# Fitting a minibinder to toxin Y4kP

How do you hold on to a surface where greasy side chains sit right beside charged ones? A partner has to cover the nonpolar patches without stranding the charges it takes out of water. That is the problem posed by this largely helical site on toxin Y4kP, from Alphaproteobacteria.

Here is the target: MDEIIWLDEALQDLDDIGSYIALDNVVAAEQVVRRIVEAVALLAWHPKIGRLTADEDTRRLVISGTPYIAFYRLRERIEILAIFHASRKWPEHL

And here is our starting minibinder, 85 residues long: SEEEEKELEKKLEKVEEKLEELILKIAEGGDIEEIEEELEKVEEEVSELEKKAKGKQKVVIQILKLYIMFIQKLIRRKKEKEEKQ

Structure prediction before any mutation:
Amino acid sequence: MDEIIWLDEALQDLDDIGSYIALDNVVAAEQVVRRIVEAVALLAWHPKIGRLTADEDTRRLVISGTPYIAFYRLRERIEILAIFHASRKWPEHL
Amino acid sequence: SEEEEKELEKKLEKVEEKLEELILKIAEGGDIEEIEEELEKVEEEVSELEKKAKGKQKVVIQILKLYIMFIQKLIRRKKEKEEKQ
Repeated sequence: MDEIIWLDEALQDLDDIGSYIALDNVVAAEQVVRRIVEAVALLAWHPKIGRLTADEDTRRLVISGTPYIAFYRLRERIEILAIFHASRKWPEHL
Repeated sequence: SEEEEKELEKKLEKVEEKLEELILKIAEGGDIEEIEEELEKVEEEVSELEKKAKGKQKVVIQILKLYIMFIQKLIRRKKEKEEKQ
């Protein structure tokens, strides 16, 4: 079981997502935040479940039941790099 | 020990239930100062449980800390709305 480290940028992404949804519906925001956090936590047991991206270092994890994707990489710890909306354009090397 | 591990897991489950209750209180327009005080007590308890957590319990602690951060943001937003009134 590997340790998970949320980088500051990923924490900010999570906060932005939760805050945005909470403007309309606090309960819905909690549900989305929970799905993201719990899906990422499963990487501690299944670190390679996310698909390798084009840079062959970063992995993508689709977060079931949400429109979000977690980007992460495997080092001494599992580093969570970003949480993007599936429709967002991200760097080509990903 | 296995008994100590099970006791810690029960405490972690109760913390999660308390955090869910706090979120519902915020959504229902509860007293934000009281909710903040309750959250501070939960945060202290999580800090103490973290000292004892091992293996997969550390993952649960991390999840709970992220929930606490989320609730802190909700409280901050609610306080800003109340100041406008």

The binder meets the toxin with its first and third helices. Each mutant carries one swap and is compared with the baseline, the best design so far. All structures and binding effects are computed, and none has been tested by experiment.

## 1. Glu20Asp

Glu20Asp is predicted to bind about as well as the starting design, which remains the baseline. On the binder's first helix, glutamate makes a salt bridge with the target's Arg34. The shorter aspartate keeps that bridge, though it sits near the like charge of the target's Glu30.

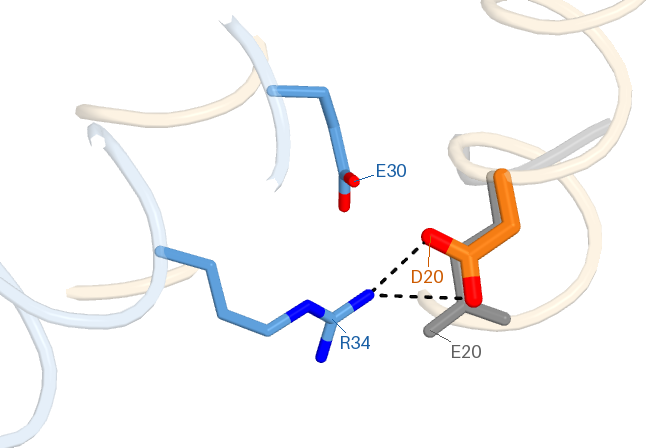
Glu20Asp beside target Glu30 and Arg34, with the old side chain gray, the new one orange and target residues blue. In every panel, a dashed line is a polar contact in that particular model; only those that persist from model to model count as bonds in the text.

## 2. Phe70Glu

Phe70Glu is predicted to bind far worse. The ring, on the binder's third helix, lies against the target's Gly18, Ala29, Glu30 and Val33. With glutamate, no reliable bound arrangement emerges. A negative charge probably suits this mostly nonpolar patch poorly, especially beside Glu30.

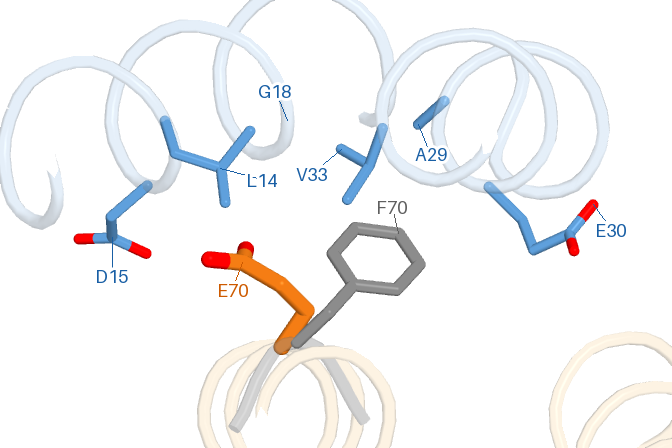
Phe70Glu, with target residues including Gly18, Glu30 and Val33.

## 3. Phe70Met

With Phe70Met, predicted binding is again far worse. Methionine keeps the greasy character, yet the ring's contacts give way to an uncertain complex. Being nonpolar is apparently not enough.

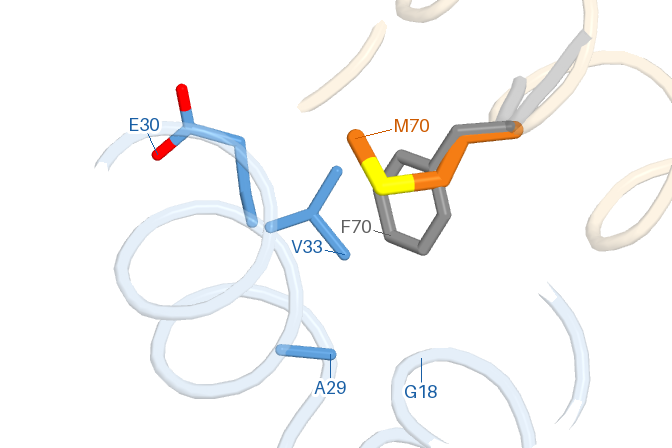
Phe70Met laid onto the earlier design's pose, near target Gly18, Ala29, Glu30 and Val33.

## 4. Phe70Leu

Phe70Leu also comes out far worse in predicted binding, with no dependable placement on the target. Glycine and alanine leave room on a helix surface, and leucine may fill it less well than a broad, flat ring.

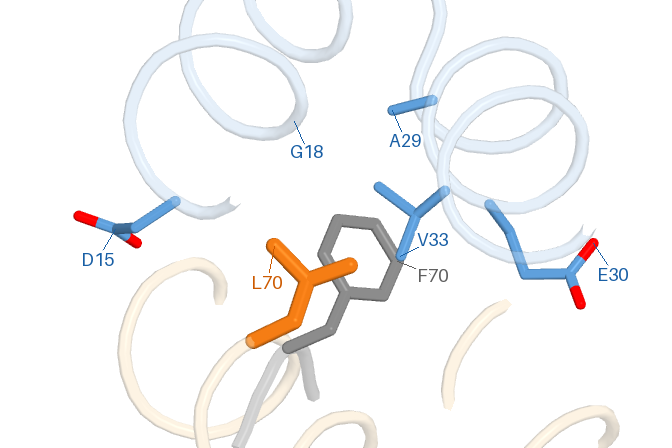
Phe70Leu among target Asp15, Gly18, Ala29, Glu30 and Val33.

## 5. Phe70Ser

We expect Phe70Ser to bind far worse. Small, polar serine offers almost none of the ring's packing surface, and the binder's position becomes unclear.

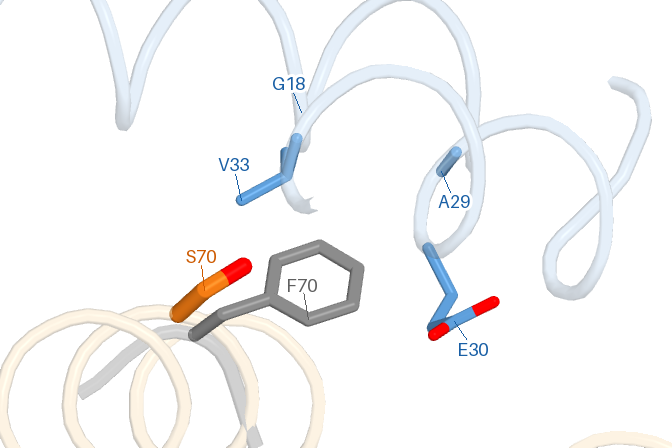
Phe70Ser facing target Gly18, Ala29, Glu30 and Val33.

## 6. Gln62Asn

Gln62Asn is predicted to bind worse. From the third helix, glutamine hydrogen-bonds to the backbone of Ile4, in a target strand. Asparagine has the same amide but makes no lasting contact, presumably because it is one carbon too short. The binder's Arg77 also stops packing against target Ser19.

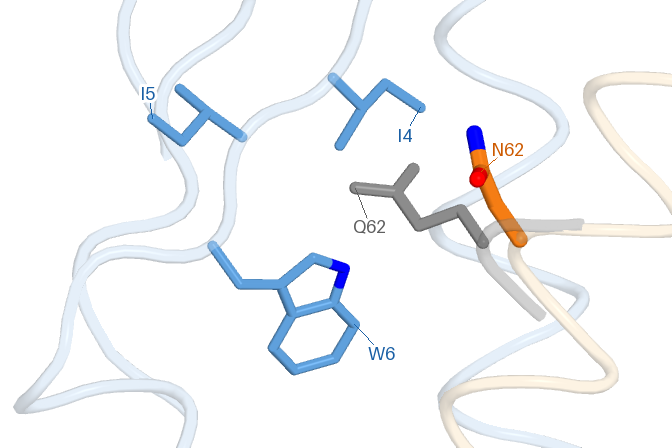
Gln62Asn next to target Ile4, Ile5 and Trp6.

## 7. Glu20Ile

For Glu20Ile, the prediction is far worse binding. Isoleucine cannot replace the salt bridge to the target's Arg34, and the complex is left unresolved. Since aspartate is tolerated, charge seems to matter more here than length.

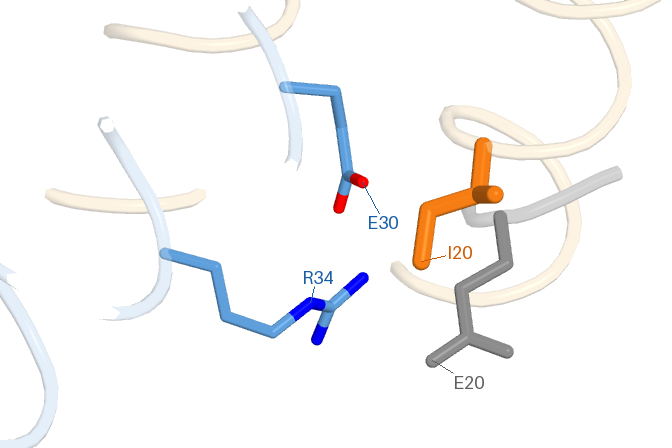
Glu20Ile near target Glu30 and Arg34.

## 8. Phe70Gln

Phe70Gln is predicted to bind far worse. A neutral amide replaces the ring over the target's Gly18 and Val33, and no trustworthy complex results. So charge alone is unlikely to explain what happens with glutamate.

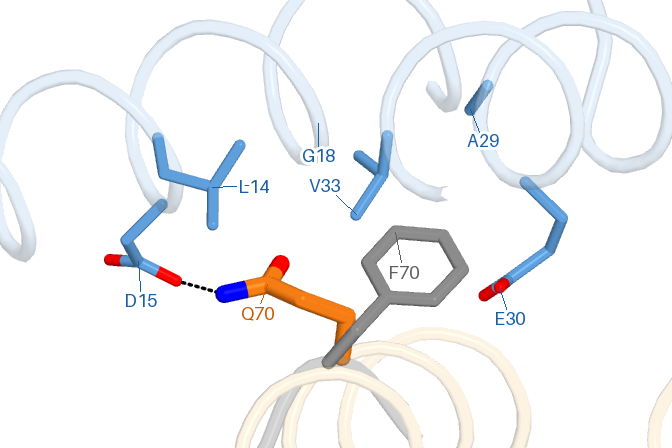
Phe70Gln, with target residues including Gly18, Ala29 and Val33.

## 9. Gln62Phe

Computed binding is far worse for Gln62Phe. The ring cannot make glutamine's hydrogen bond to the target's Ile4 backbone, and the binder finds no clear footing. Together with asparagine, this suggests a need for both a polar tip and enough reach.

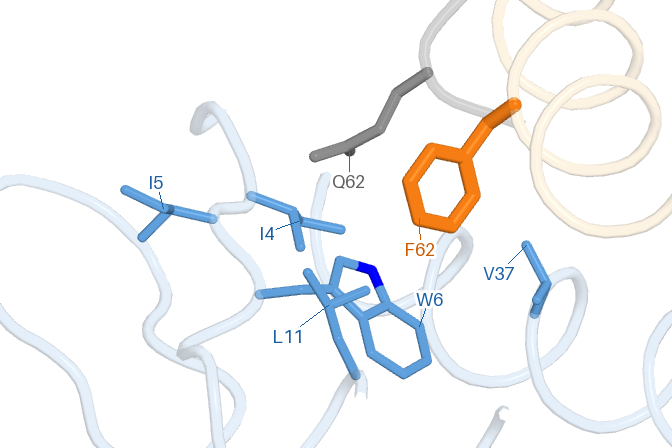
Gln62Phe with target Ile4, Ile5, Trp6, Leu11 and Val37.

## 10. Ile23Val

Ile23Val is predicted to bind better and becomes the baseline. Both side chains pack from the first helix against the target's Glu30. What changes lies elsewhere: binder Tyr67 now touches and hydrogen-bonds to Glu30, and binder Arg77 reaches target Leu23. Trimming one carbon may let the helices settle more snugly.

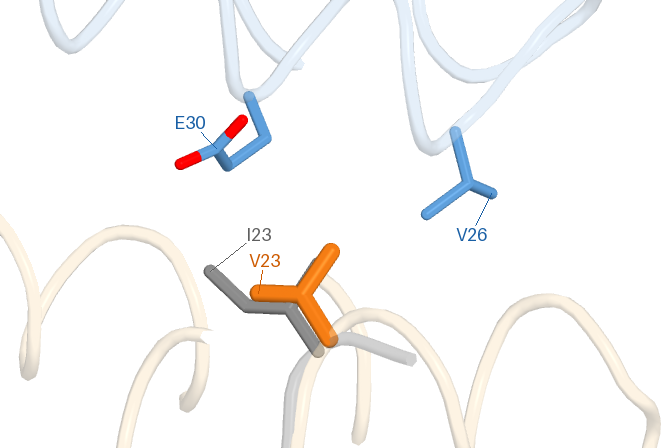
Ile23Val beside target Val26 and Glu30.

## 11. Ile63Leu

Ile63Leu is expected to bind far worse. Isoleucine, on the third helix, rests on the target's Val37 and Ala41. Leucine keeps Val37 but trades Ala41 for charged Glu38, while binder Arg77 loses target Leu23. These side chains are isomers, so the branch point probably decides the fit.

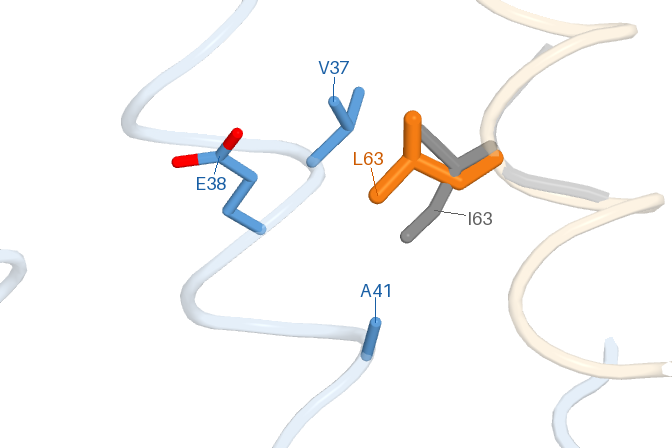
Ile63Leu against target Val37, Glu38 and Ala41.

## 12. Arg77Met

Arg77Met is predicted to bind far better, and we carry it forward alongside Val23. Late in the third helix, arginine hydrogen-bonds to the target's Ser19 backbone and touches its Leu23. Methionine gives up the bond and packs against both residues, and binder Lys73 now meets Ser19 too. A nonpolar chain likely covers this spot without the cost of pulling a charge from water.

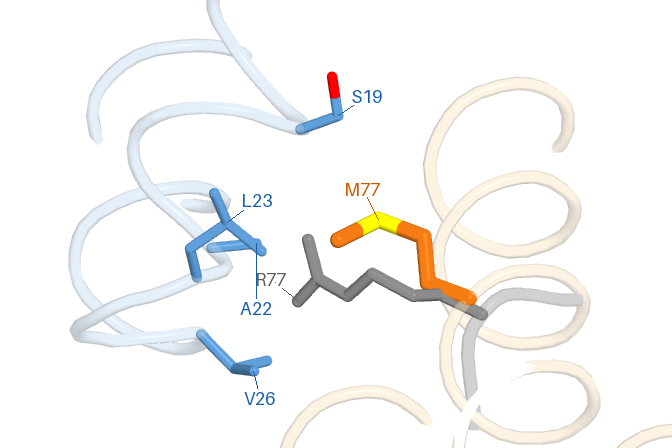
Arg77Met near target Ser19, Ala22, Leu23 and Val26.

## 13. Phe70Gln on the updated baseline

In this background too, Phe70Gln is predicted to bind far worse. This time we can read the contacts: of the ring's partners on the target, glutamine retains only Val33. Binder Tyr67 also leaves target Glu30 and bonds to Glu38. The lost packing plausibly explains the drop.

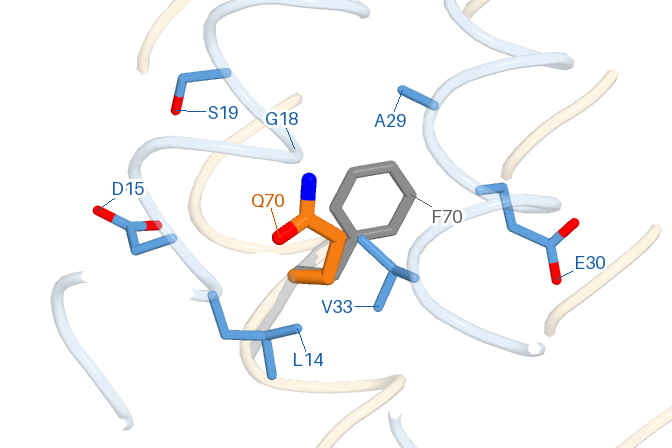
Phe70Gln, with target residues including Gly18, Ser19, Glu30 and Val33.

## 14. Tyr67His

Tyr67His leaves predicted binding essentially unchanged, so tyrosine stays. This third-helix residue packs against the target's Glu30 and Arg34 and hydrogen-bonds to both. Histidine keeps only the packing, while binder Glu20 no longer crowds the like charge of Glu30. Either the bonds add little or those changes offset each other.

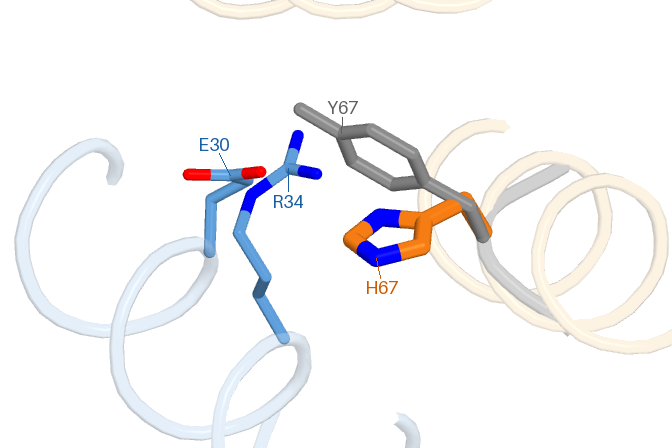
Tyr67His beside target Glu30 and Arg34.

## 15. Glu16Asp

Predicted binding is better with Glu16Asp, which joins Val23 and Met77 in the baseline. On the first helix, glutamate forms a salt bridge with the target's Arg34 but lies near its Glu38. Aspartate keeps the bridge and avoids that neighbor, probably easing repulsion. Meanwhile, binder Tyr67 leaves target Glu30 to pack on Val37 and bond to Glu38, and binder Val59 loses target Ala41.

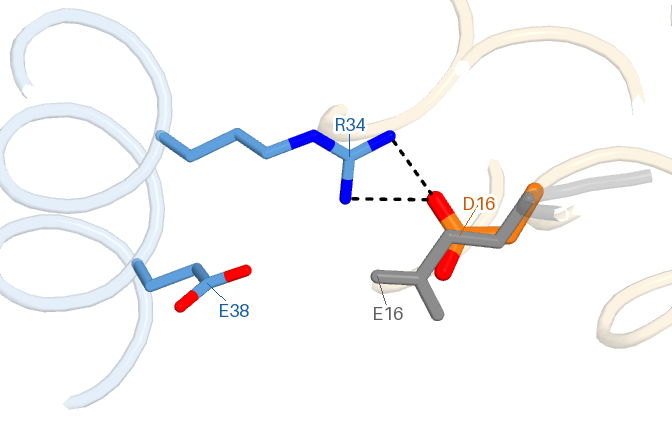
Glu16Asp with target Arg34 and Glu38.

## 16. Phe70Ile

Phe70Ile is predicted to bind worse. Isoleucine keeps the target's Val33 and picks up Leu14, but lets go of Gly18, Ala29 and Glu30. The drop is milder than for earlier swaps here, though the baseline differs. Again, the ring's breadth appears to count.

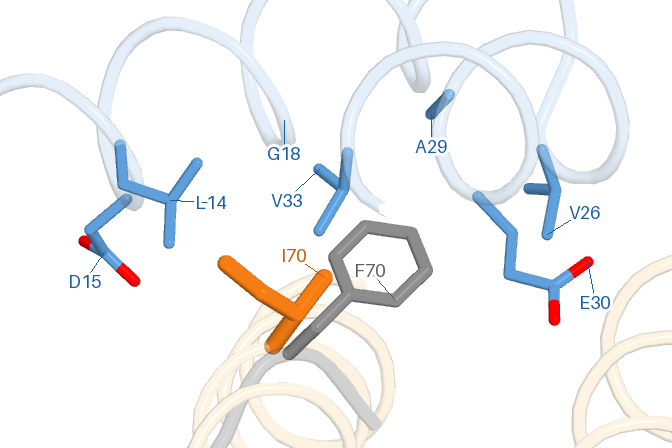
Phe70Ile, with target residues including Leu14, Gly18 and Val33.

## 17. Leu66Ile

Leu66Ile makes no real difference to predicted binding, and we keep leucine. Either side chain packs from the third helix against the target's Trp6 and Val37. This nonpolar patch seems more forgiving of branching than the one under binder position 63.

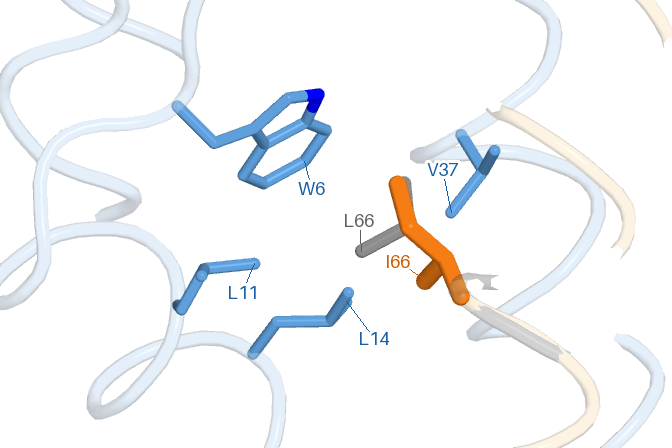
Leu66Ile among target Trp6, Leu11, Leu14 and Val37.

## 18. Met77Lys

Met77Lys is expected to bind worse, so methionine stays. Its packing against the target's Ser19 and Leu23 disappears, lysine finds no stable partner, and binder Lys73 loses Ser19 as well. As with arginine, a charged tip seems less suited to this spot.

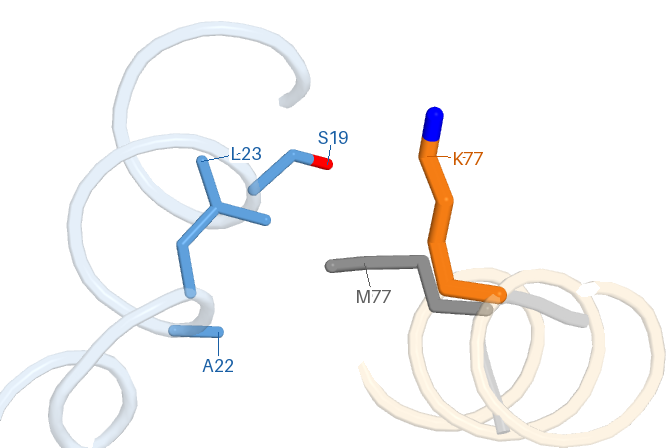
Met77Lys near target Ser19, Ala22 and Leu23.

## What this target asks of a binder

The best design combines Glu16Asp/Ile23Val/Arg77Met and is predicted to bind far better than the start, with a well-defined interface.

Here is its sequence: SEEEEKELEKKLEKVDEKLEELVLKIAEGGDIEEIEEELEKVEEEVSELEKKAKGKQKVVIQILKLYIMFIQKLIRMKKEKEEKQ

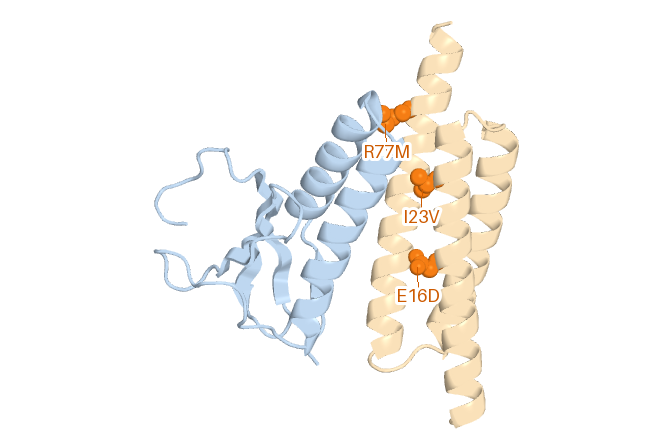
The final complex, with the target pale blue, the binder pale orange and the changed side chains as orange spheres.

Along the binder's third helix, the predictions favor carefully shaped nonpolar packing. They prefer phenylalanine at 70, spanning the target's Gly18, Ala29, Glu30 and Val33, and isoleucine at 63, over Val37 and Ala41. Methionine at 77 suits the target's Ser19 and Leu23. Position 66 accepts leucine or isoleucine, and 67 accepts tyrosine or histidine. At 62, glutamine supplies an amide that reaches the target's Ile4 backbone.

On the first helix, they favor acids facing the target's Arg34: aspartate at 16, clear of Glu38, and either acid at 20. Compact valine is preferred at binder position 23.

What they warn against is replacing the ring at 70, leucine at 63, a shorter or nonpolar side chain at 62, a greasy one at 20, and a positive charge at 77.